# Exploring an antibody interface with a Brevibacillus DUF910 protein

The target, a DUF910 family protein from Brevibacillus: MSDRNTFHLPEFLRRFQIMIYTGDPLGDWLMIEDEIRDLLTSKVIDKEEFSLAMKEIDKRKRMYADETQ

The starting antibody Fv: VH: QVQLQESGPGLVKPSETLSLTCTVSGYVNISYIVLNWIRQPFGKGLEWMGYILGRRNPKFNPSLKNRVTISRDTSKNQFSLKLSSVTAADTAVYYCARSLPFTSLGYWGQGTTVTVSS VL: DIQMTQSPSSLSASVGDRVTITCRASQDINSLINWYQQKPGKAPKLLIYYADKLYSGVPSRFSGSGSGTDYTFTISSLQPEDIATYFCQQVFLKPFTFGGGTKLEIK

Co-folded model of the target and the binder:
Amino acid sequence: MSDRNTFHLPEFLRRFQIMIYTGDPLGDWLMIEDEIRDLLTSKVIDKEEFSLAMKEIDKRKRMYADETQ
Amino acid sequence: QVQLQESGPGLVKPSETLSLTCTVSGYVNISYIVLNWIRQPFGKGLEWMGYILGRRNPKFNPSLKNRVTISRDTSKNQFSLKLSSVTAADTAVYYCARSLPFTSLGYWGQGTTVTVSS
Amino acid sequence: DIQMTQSPSSLSASVGDRVTITCRASQDINSLINWYQQKPGKAPKLLIYYADKLYSGVPSRFSGSGSGTDYTFTISSLQPEDIATYFCQQVFLKPFTFGGGTKLEIK
Repeated sequence: MSDRNTFHLPEFLRRFQIMIYTGDPLGDWLMIEDEIRDLLTSKVIDKEEFSLAMKEIDKRKRMYADETQ
Repeated sequence: QVQLQESGPGLVKPSETLSLTCTVSGYVNISYIVLNWIRQPFGKGLEWMGYILGRRNPKFNPSLKNRVTISRDTSKNQFSLKLSSVTAADTAVYYCARSLPFTSLGYWGQGTTVTVSS
Repeated sequence: DIQMTQSPSSLSASVGDRVTITCRASQDINSLINWYQQKPGKAPKLLIYYADKLYSGVPSRFSGSGSGTDYTFTISSLQPEDIATYFCQQVFLKPFTFGGGTKLEIK
């Protein structure tokens, strides 16, 4: 059985103790994005990890659409 | 749905403090929205002034050097901008704008013009 | 600070033309660039985010592309209502700087 993935956003967030849940999913993604930006600025992650994380955020956030639930 | 409206004095004297308010309406709890202030001098480009991100301390454009304060008042659904020691160079249209993912500014107020003049 | 050099500063085109606007960043910005349209007297409107993602409700004639330091915004078939000034903005690192803008006119 082969490995399926080399990057897993949930594992990445846990590794850096990024645990953001406010009840506002759009706000949560924005704060996660900023935390990852800070990790890059501090050179804790490299540009490849940053890029993989941003692409995974894009896949998971899918829509800006219904903010008024 | 979410709507933003800037308000404040249109004329400010040099050396005084510019003070603006952004009022948020809609079904969004403003405790966790990310609100930016952007300005545009007449006939010129846009400048990001700073933002307030959730419950964290605001972040500012270093070019504004300790002159800028951004705050939130959740009881009034308002954000505030203060810019101290203004000069004619601070004459601009001022916008508040809400971030969406990838720091994309999907919601903007109409803008308010502030003129700095004696 | 990351500088965004936007070109051209102005251009004129005919209805139906393909229009291309470019932004060059002073360093790699990892596709973290957004594009805005601003009509006279109005606030900017978001068109494209994350280099090539179309914002909700934006017509499909608008598109973005690029990577690294070089990014392109395209209108595939110019319409009369597309008269505006267009801005890019890098959102890779603070401060989130804008390009100088491109004023688009119809011939």

The antibody sat across a helical surface with a hydrophobic patch at Leu30 and Met31, an acidic cluster of Asp34, Glu35 and Asp38 beside Arg37, and a stretch running from Phe50 to Lys61. Every structure and outcome here came from computation, and none from experiment.

Antibody residues are marked HC (heavy chain) or LC (light chain) and numbered sequentially along each chain. Unmarked residues belong to the target. Each candidate was built on the best design so far, called the baseline.

## The central helix and its flanks

The first candidate put histidine in place of HC Tyr51, which hydrogen-bonded to Asp34, and proline in place of HC Leu100, which grazed Leu26 and Leu30. Compared with the baseline, its predicted binding was far worse. The model could not place it reliably, so no contacts explained the result, though proline may have distorted the CDR-H3 loop.

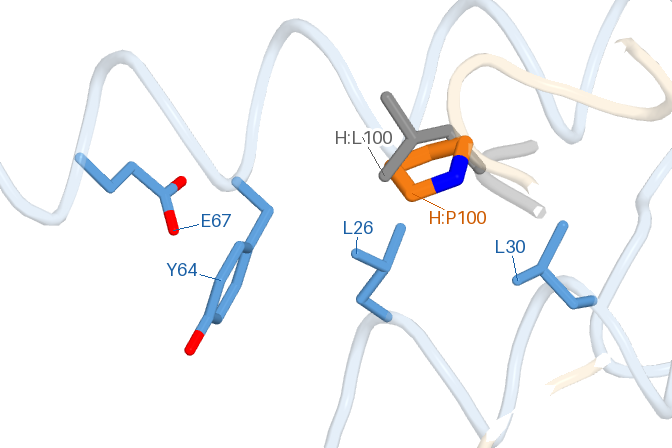
Proline (orange) in place of HC Leu100 (gray), with target residues including Leu26 and Leu30 in blue. These views use one predicted model apiece and draw its polar contacts as dashes; the description keeps to bonds found in a majority of the models.

Next came arginine in place of LC Asp28, which brushed Lys47, and tryptophan in place of LC Tyr50, which rested on Asp58. With these substitutions, the baseline was expected to remain by far the better binder. Arginine still only brushed Lys47, while tryptophan covered Met54, Lys55 and Asp58. Neighboring packing was lost, suggesting that the larger ring may have disturbed the fit.

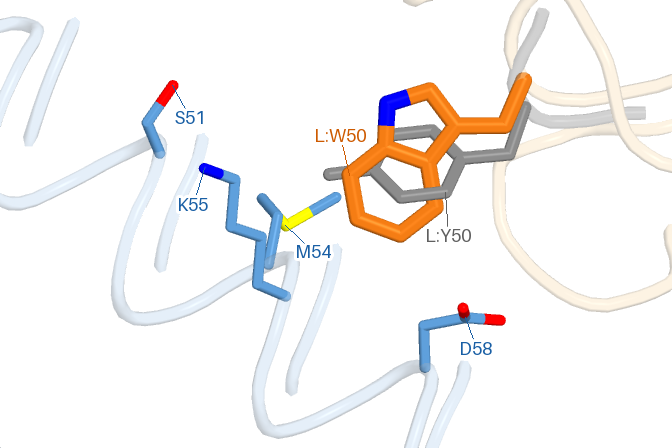
Tryptophan in place of LC Tyr50, with Ser51, Met54, Lys55 and Asp58.

Another candidate had aspartate in place of HC Asn29, which lacked a stable contact, and valine in place of LC Asn30, which lay against Phe50 and Ser51. Predicted affinity rose, and both substitutions were kept. Valine packed against Lys47 and Phe50, while LC Asp28 and LC Phe92 also settled against Lys47. A small hydrophobic group plausibly suited the aromatic ring and lysine's carbon chain, though neither substitution was tested alone.

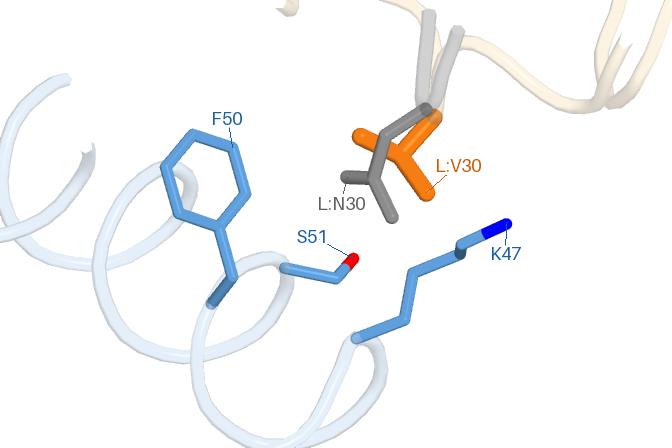
Valine in place of LC Asn30, with Lys47, Phe50 and Ser51.

## The CDR3 loops and their neighbors

Proline in place of HC Val34, which touched Leu30, was paired with tyrosine in place of HC Phe102, which contacted Met54, Ile57 and Asp58 and bonded to Glu33 through its backbone. In silico, this looked like a large downgrade. Proline still touched Leu30, and tyrosine gained a hydrogen bond to the Met54 backbone but left Ile57. CDR-H1 lost its bonds to Thr22 and Asp24, perhaps because proline reshaped that loop.

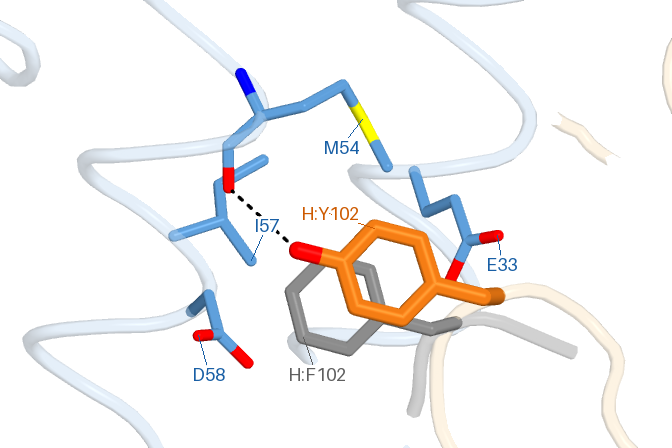
Tyrosine in place of HC Phe102, with Glu33, Met54, Ile57 and Asp58.

The next candidate carried glutamine in place of HC Gly106, which had no lasting contact, and leucine in place of LC Phe92, which packed against Leu40, Lys47 and Phe50. By the model's reckoning it was a stronger binder, and it became the baseline. Leucine kept that packing and a backbone bond to Arg37, while glutamine stayed off the target. Elsewhere, HC Thr103 gained a hydrogen bond to Arg37. The smaller leucine may have eased the fit, but the contacts offered no clear explanation.

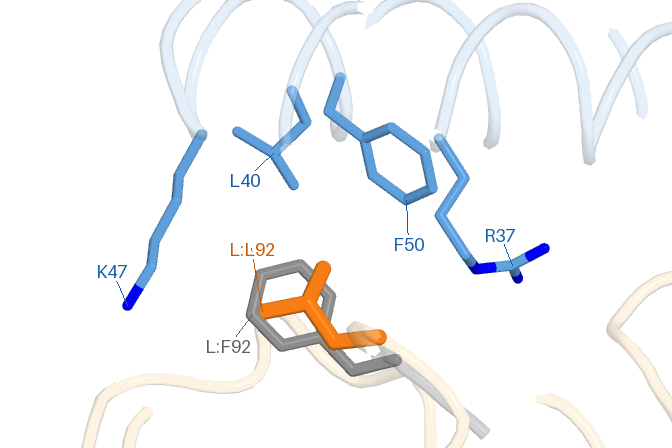
Leucine in place of LC Phe92, with Arg37, Leu40, Lys47 and Phe50.

Leucine then went in place of HC Ser99, which grazed Leu30, and glutamine in place of the framework residue LC Tyr49, which packed against and hydrogen-bonded to Lys61. The model judged binding far worse than the baseline's. Leucine found no stable partner, glutamine merely skimmed Arg62, and heavy-chain bonds to Asp24 disappeared. Glutamine probably could not replace tyrosine's combination of a broad ring and a polar tip.

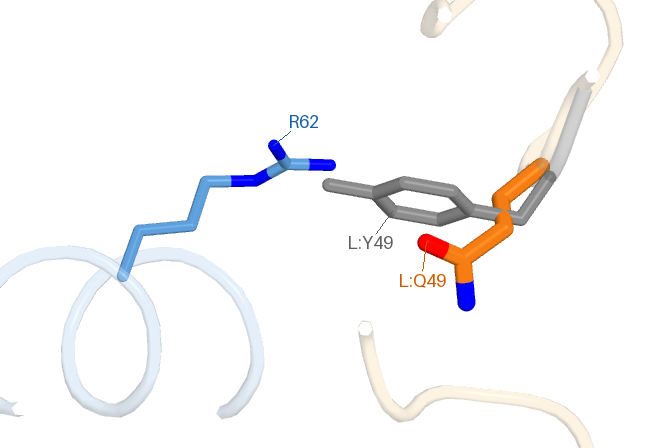
Glutamine in place of LC Tyr49, with Arg62 and the old binder overlaid on the new pose.

## The acidic cluster and the Asp24 loop

One candidate combined threonine in place of HC Arg56, threonine in place of LC Val91 and leucine in place of LC Lys94. The arginine had formed salt bridges with Asp34, Glu35 and Asp38, the lysine with both aspartates, and the valine's backbone had bonded to Arg37. Modelled affinity fell sharply. The backbone bond survived, but those salt bridges vanished. Stripping positive charge from beside the acidic cluster was the likely cost.

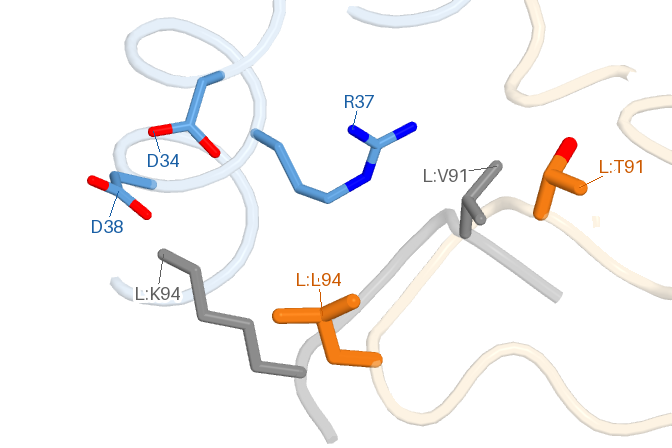
Leucine in place of LC Lys94 and threonine in place of LC Val91, with Asp34, Arg37 and Asp38.

Methionine in place of HC Tyr27, a hydrogen-bond partner of Asp24, came with isoleucine in place of HC Leu53, which lay against Met31 and Asp34. The prediction left the baseline as the better binder. Isoleucine shifted toward Leu30 and kept Met31, while methionine made no stable contact. HC Arg98 also lost its salt bridge to Asp24, so a looser hold on that loop may have contributed.

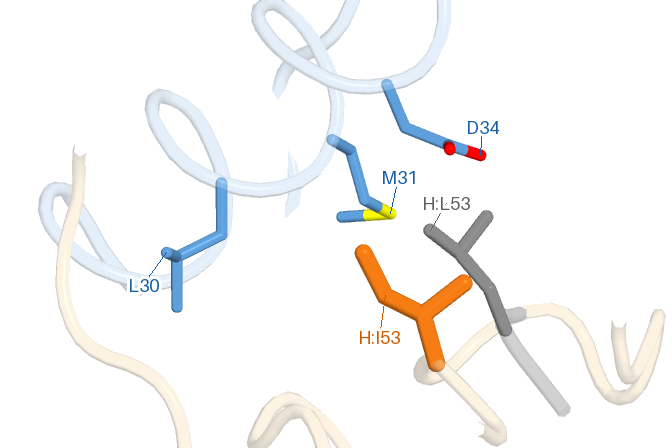
Isoleucine in place of HC Leu53, with Leu30, Met31 and Asp34.

The binder was next given lysine in place of HC Tyr32, which touched Thr22 and Met31, and aspartate in place of LC Phe96, which lay against Arg37. Its computed affinity dropped steeply. The pose shifted, and neither new residue held the target. Aspartate formed no salt bridge with Arg37, suggesting that charge was a poor replacement for aromatic packing here.

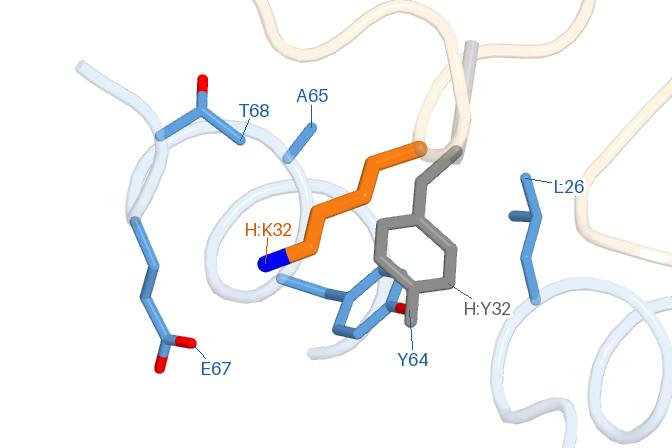
Lysine in place of HC Tyr32, with Leu26, Tyr64 and Glu67 and the old binder overlaid on the new pose.

Leucine in place of HC Arg56, the acidic cluster's partner, was tried with tyrosine in place of HC Arg98, which bridged to Asp24. Checked in silico, the pair looked like a major downgrade. Leucine only grazed Asp34, and tyrosine had no steady partner. HC Lys59 picked up a bridge to Asp34, apparently too little to replace the arginines.

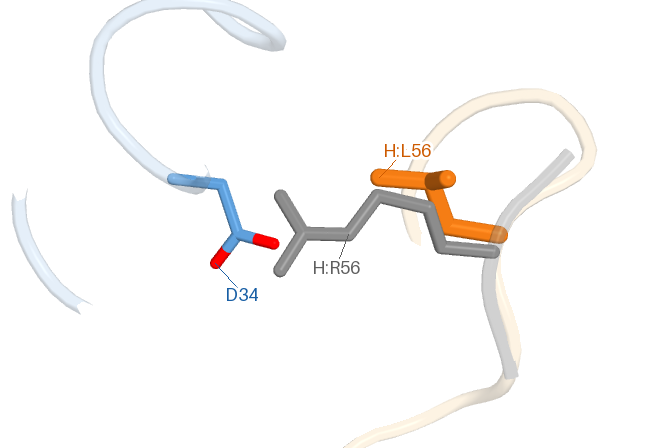
Leucine in place of HC Arg56, with Asp34 and the old binder overlaid on the new pose.

## Around Lys61 and the rim of the site

The following candidate had phenylalanine in place of HC Pro101, phenylalanine in place of LC Leu32 and tyrosine in place of LC Lys94. The proline had touched Leu26, Leu30 and Lys61, the leucine had touched Phe50 and Met54, and the lysine had bridged to Asp34 and Asp38. The model rated it a stronger binder, and all three substitutions entered the baseline.

In a shifted pose, HC Phe101 packed against Lys61, Arg62 and the target's tail from Ala65 to Glu67. LC Phe32 covered Phe50, Ser51 and Met54, and LC Tyr94 lay against Arg37. Together, the rings probably added enough packing to outweigh the lost polar contacts, including the lysine's bridges and bonds to Asp24.

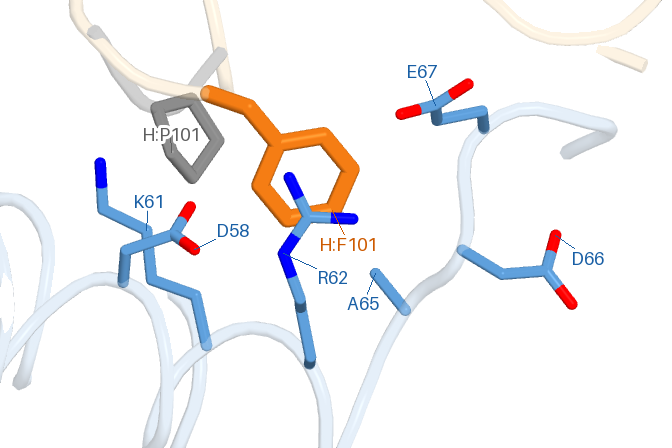
Phenylalanine in place of HC Pro101, with Lys61, Arg62 and Ala65 to Glu67 and the old binder overlaid on the new pose.

Phenylalanine then went in place of both HC Tyr32 and LC Tyr94. The former had hydrogen-bonded to Thr22 and touched Asp24, Gly27 and Met31, and the latter had rested on Arg37. Predicted binding was judged about equivalent, so the baseline stayed. The Thr22 contact went but the rings kept their other packing, suggesting that the hydroxyls mattered little.

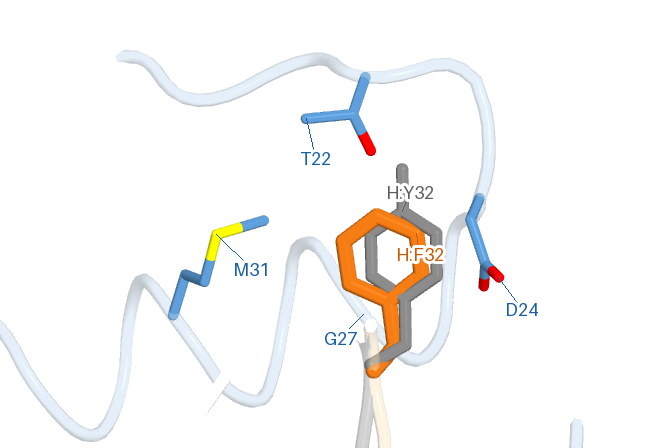
Phenylalanine in place of HC Tyr32, with Thr22, Asp24, Gly27 and Met31.

Isoleucine in place of LC Tyr49 was combined with valine in place of LC Tyr55. Both tyrosines had packed against and hydrogen-bonded to Glu67, and LC Tyr49 had also bonded to Arg62. The baseline was expected to outperform this candidate. Neither replacement kept a stable contact, probably because short, nonpolar side chains could neither reach the tail nor bond to it.

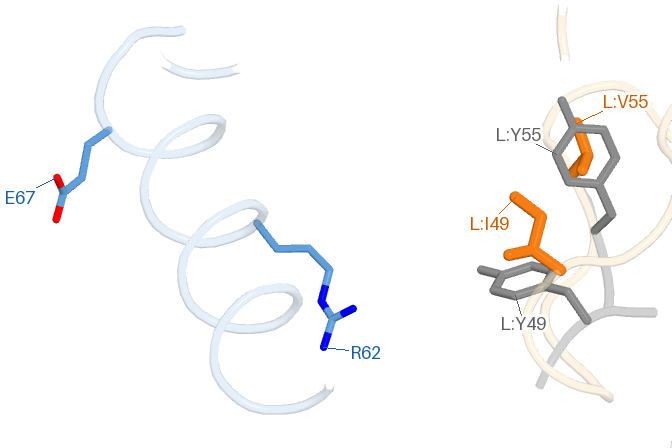
Isoleucine in place of LC Tyr49 and valine in place of LC Tyr55, with Arg62 and Glu67.

Next were asparagine in place of HC Tyr51, which hydrogen-bonded to Asp34, and valine in place of HC Tyr107, which packed against Gln69 and bonded to its backbone. Predicted affinity held roughly steady, and the baseline was retained. Both positions lost contact, while LC Tyr94 gained a bond to Asp34 and LC Leu93 touched Thr41. The old contacts seemed dispensable or replaceable, hinting that proline had been the first candidate's larger problem.

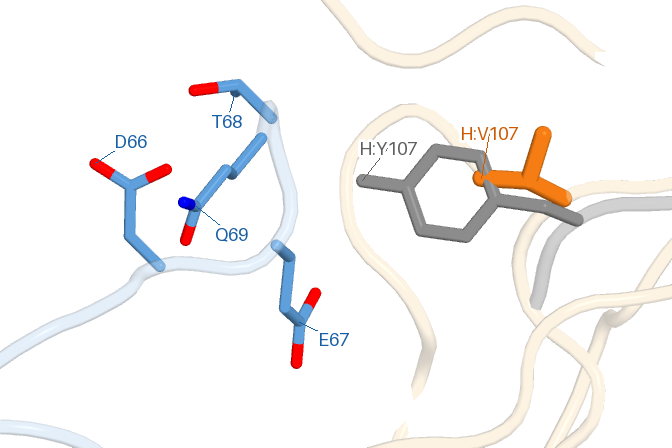
Valine in place of HC Tyr107, with Asp66 to Gln69.

A further candidate put lysine in place of HC Arg98, which by then only grazed Leu26 and Gln69, leucine in place of HC Phe101, which reached from Lys61 to the tail, and tyrosine in place of LC Phe32, which covered Phe50, Ser51 and Met54. By the model's reckoning it was a weaker binder. Lysine had no stable contact, leucine kept only Lys61, and tyrosine kept only Phe50. Reduced packing at both aromatic positions was the likely cause.

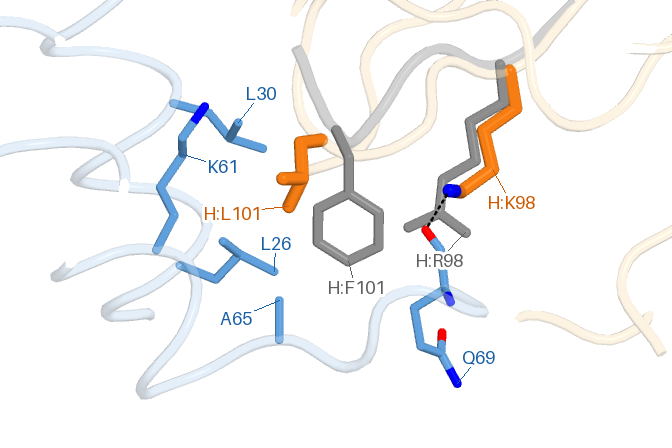
Leucine in place of HC Phe101 and lysine in place of HC Arg98, with Leu26, Lys61, Ala65 and Gln69 and the old binder overlaid on the new pose.

## The whole interface

The best design carried HC Asp29, HC Phe101, HC Gln106, LC Val30, LC Phe32, LC Leu92 and LC Tyr94, and was predicted to bind far better than the starting antibody.

Its sequence: VH: QVQLQESGPGLVKPSETLSLTCTVSGYVDISYIVLNWIRQPFGKGLEWMGYILGRRNPKFNPSLKNRVTISRDTSKNQFSLKLSSVTAADTAVYYCARSLFFTSLQYWGQGTTVTVSS VL: DIQMTQSPSSLSASVGDRVTITCRASQDIVSFINWYQQKPGKAPKLLIYYADKLYSGVPSRFSGSGSGTDYTFTISSLQPEDIATYFCQQVLLYPFTFGGGTKLEIK

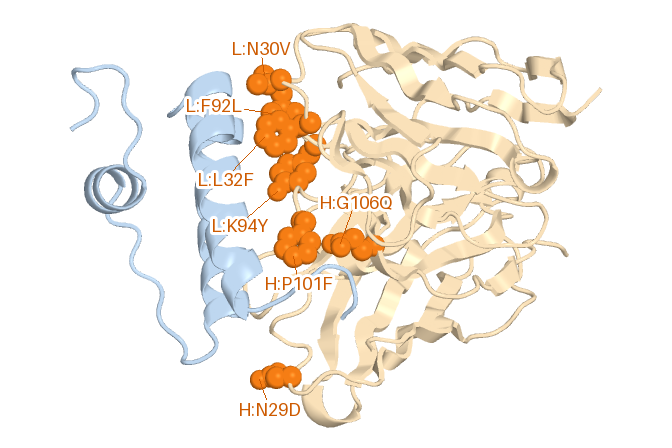
The final complex, with the target pale blue, the binder pale orange and side chains changed from the start as orange spheres.

The predictions favored hydrophobic packing supported by well-placed charge, although substitutions always came in groups and individual roles remained inferences. Around Leu40, Lys47 and Phe50, they favored compact aliphatic residues, LC Val30 and LC Leu92. They favored rings at HC Phe101 near the tail, LC Phe32 and HC Phe102 near Met54, HC Tyr32 near Met31, and LC Tyr94 and LC Phe96 against Arg37. They also favored keeping the positive HC Arg56 at the acidic cluster, and the hydrogen-bonding LC Tyr49 and LC Tyr55 at Glu67.

Candidates fared worse in the model when they neutralized HC Arg56, enlarged LC Tyr50, shortened LC Tyr49, traded contacting rings for charged side chains, or put proline in place of HC Val34 or HC Leu100.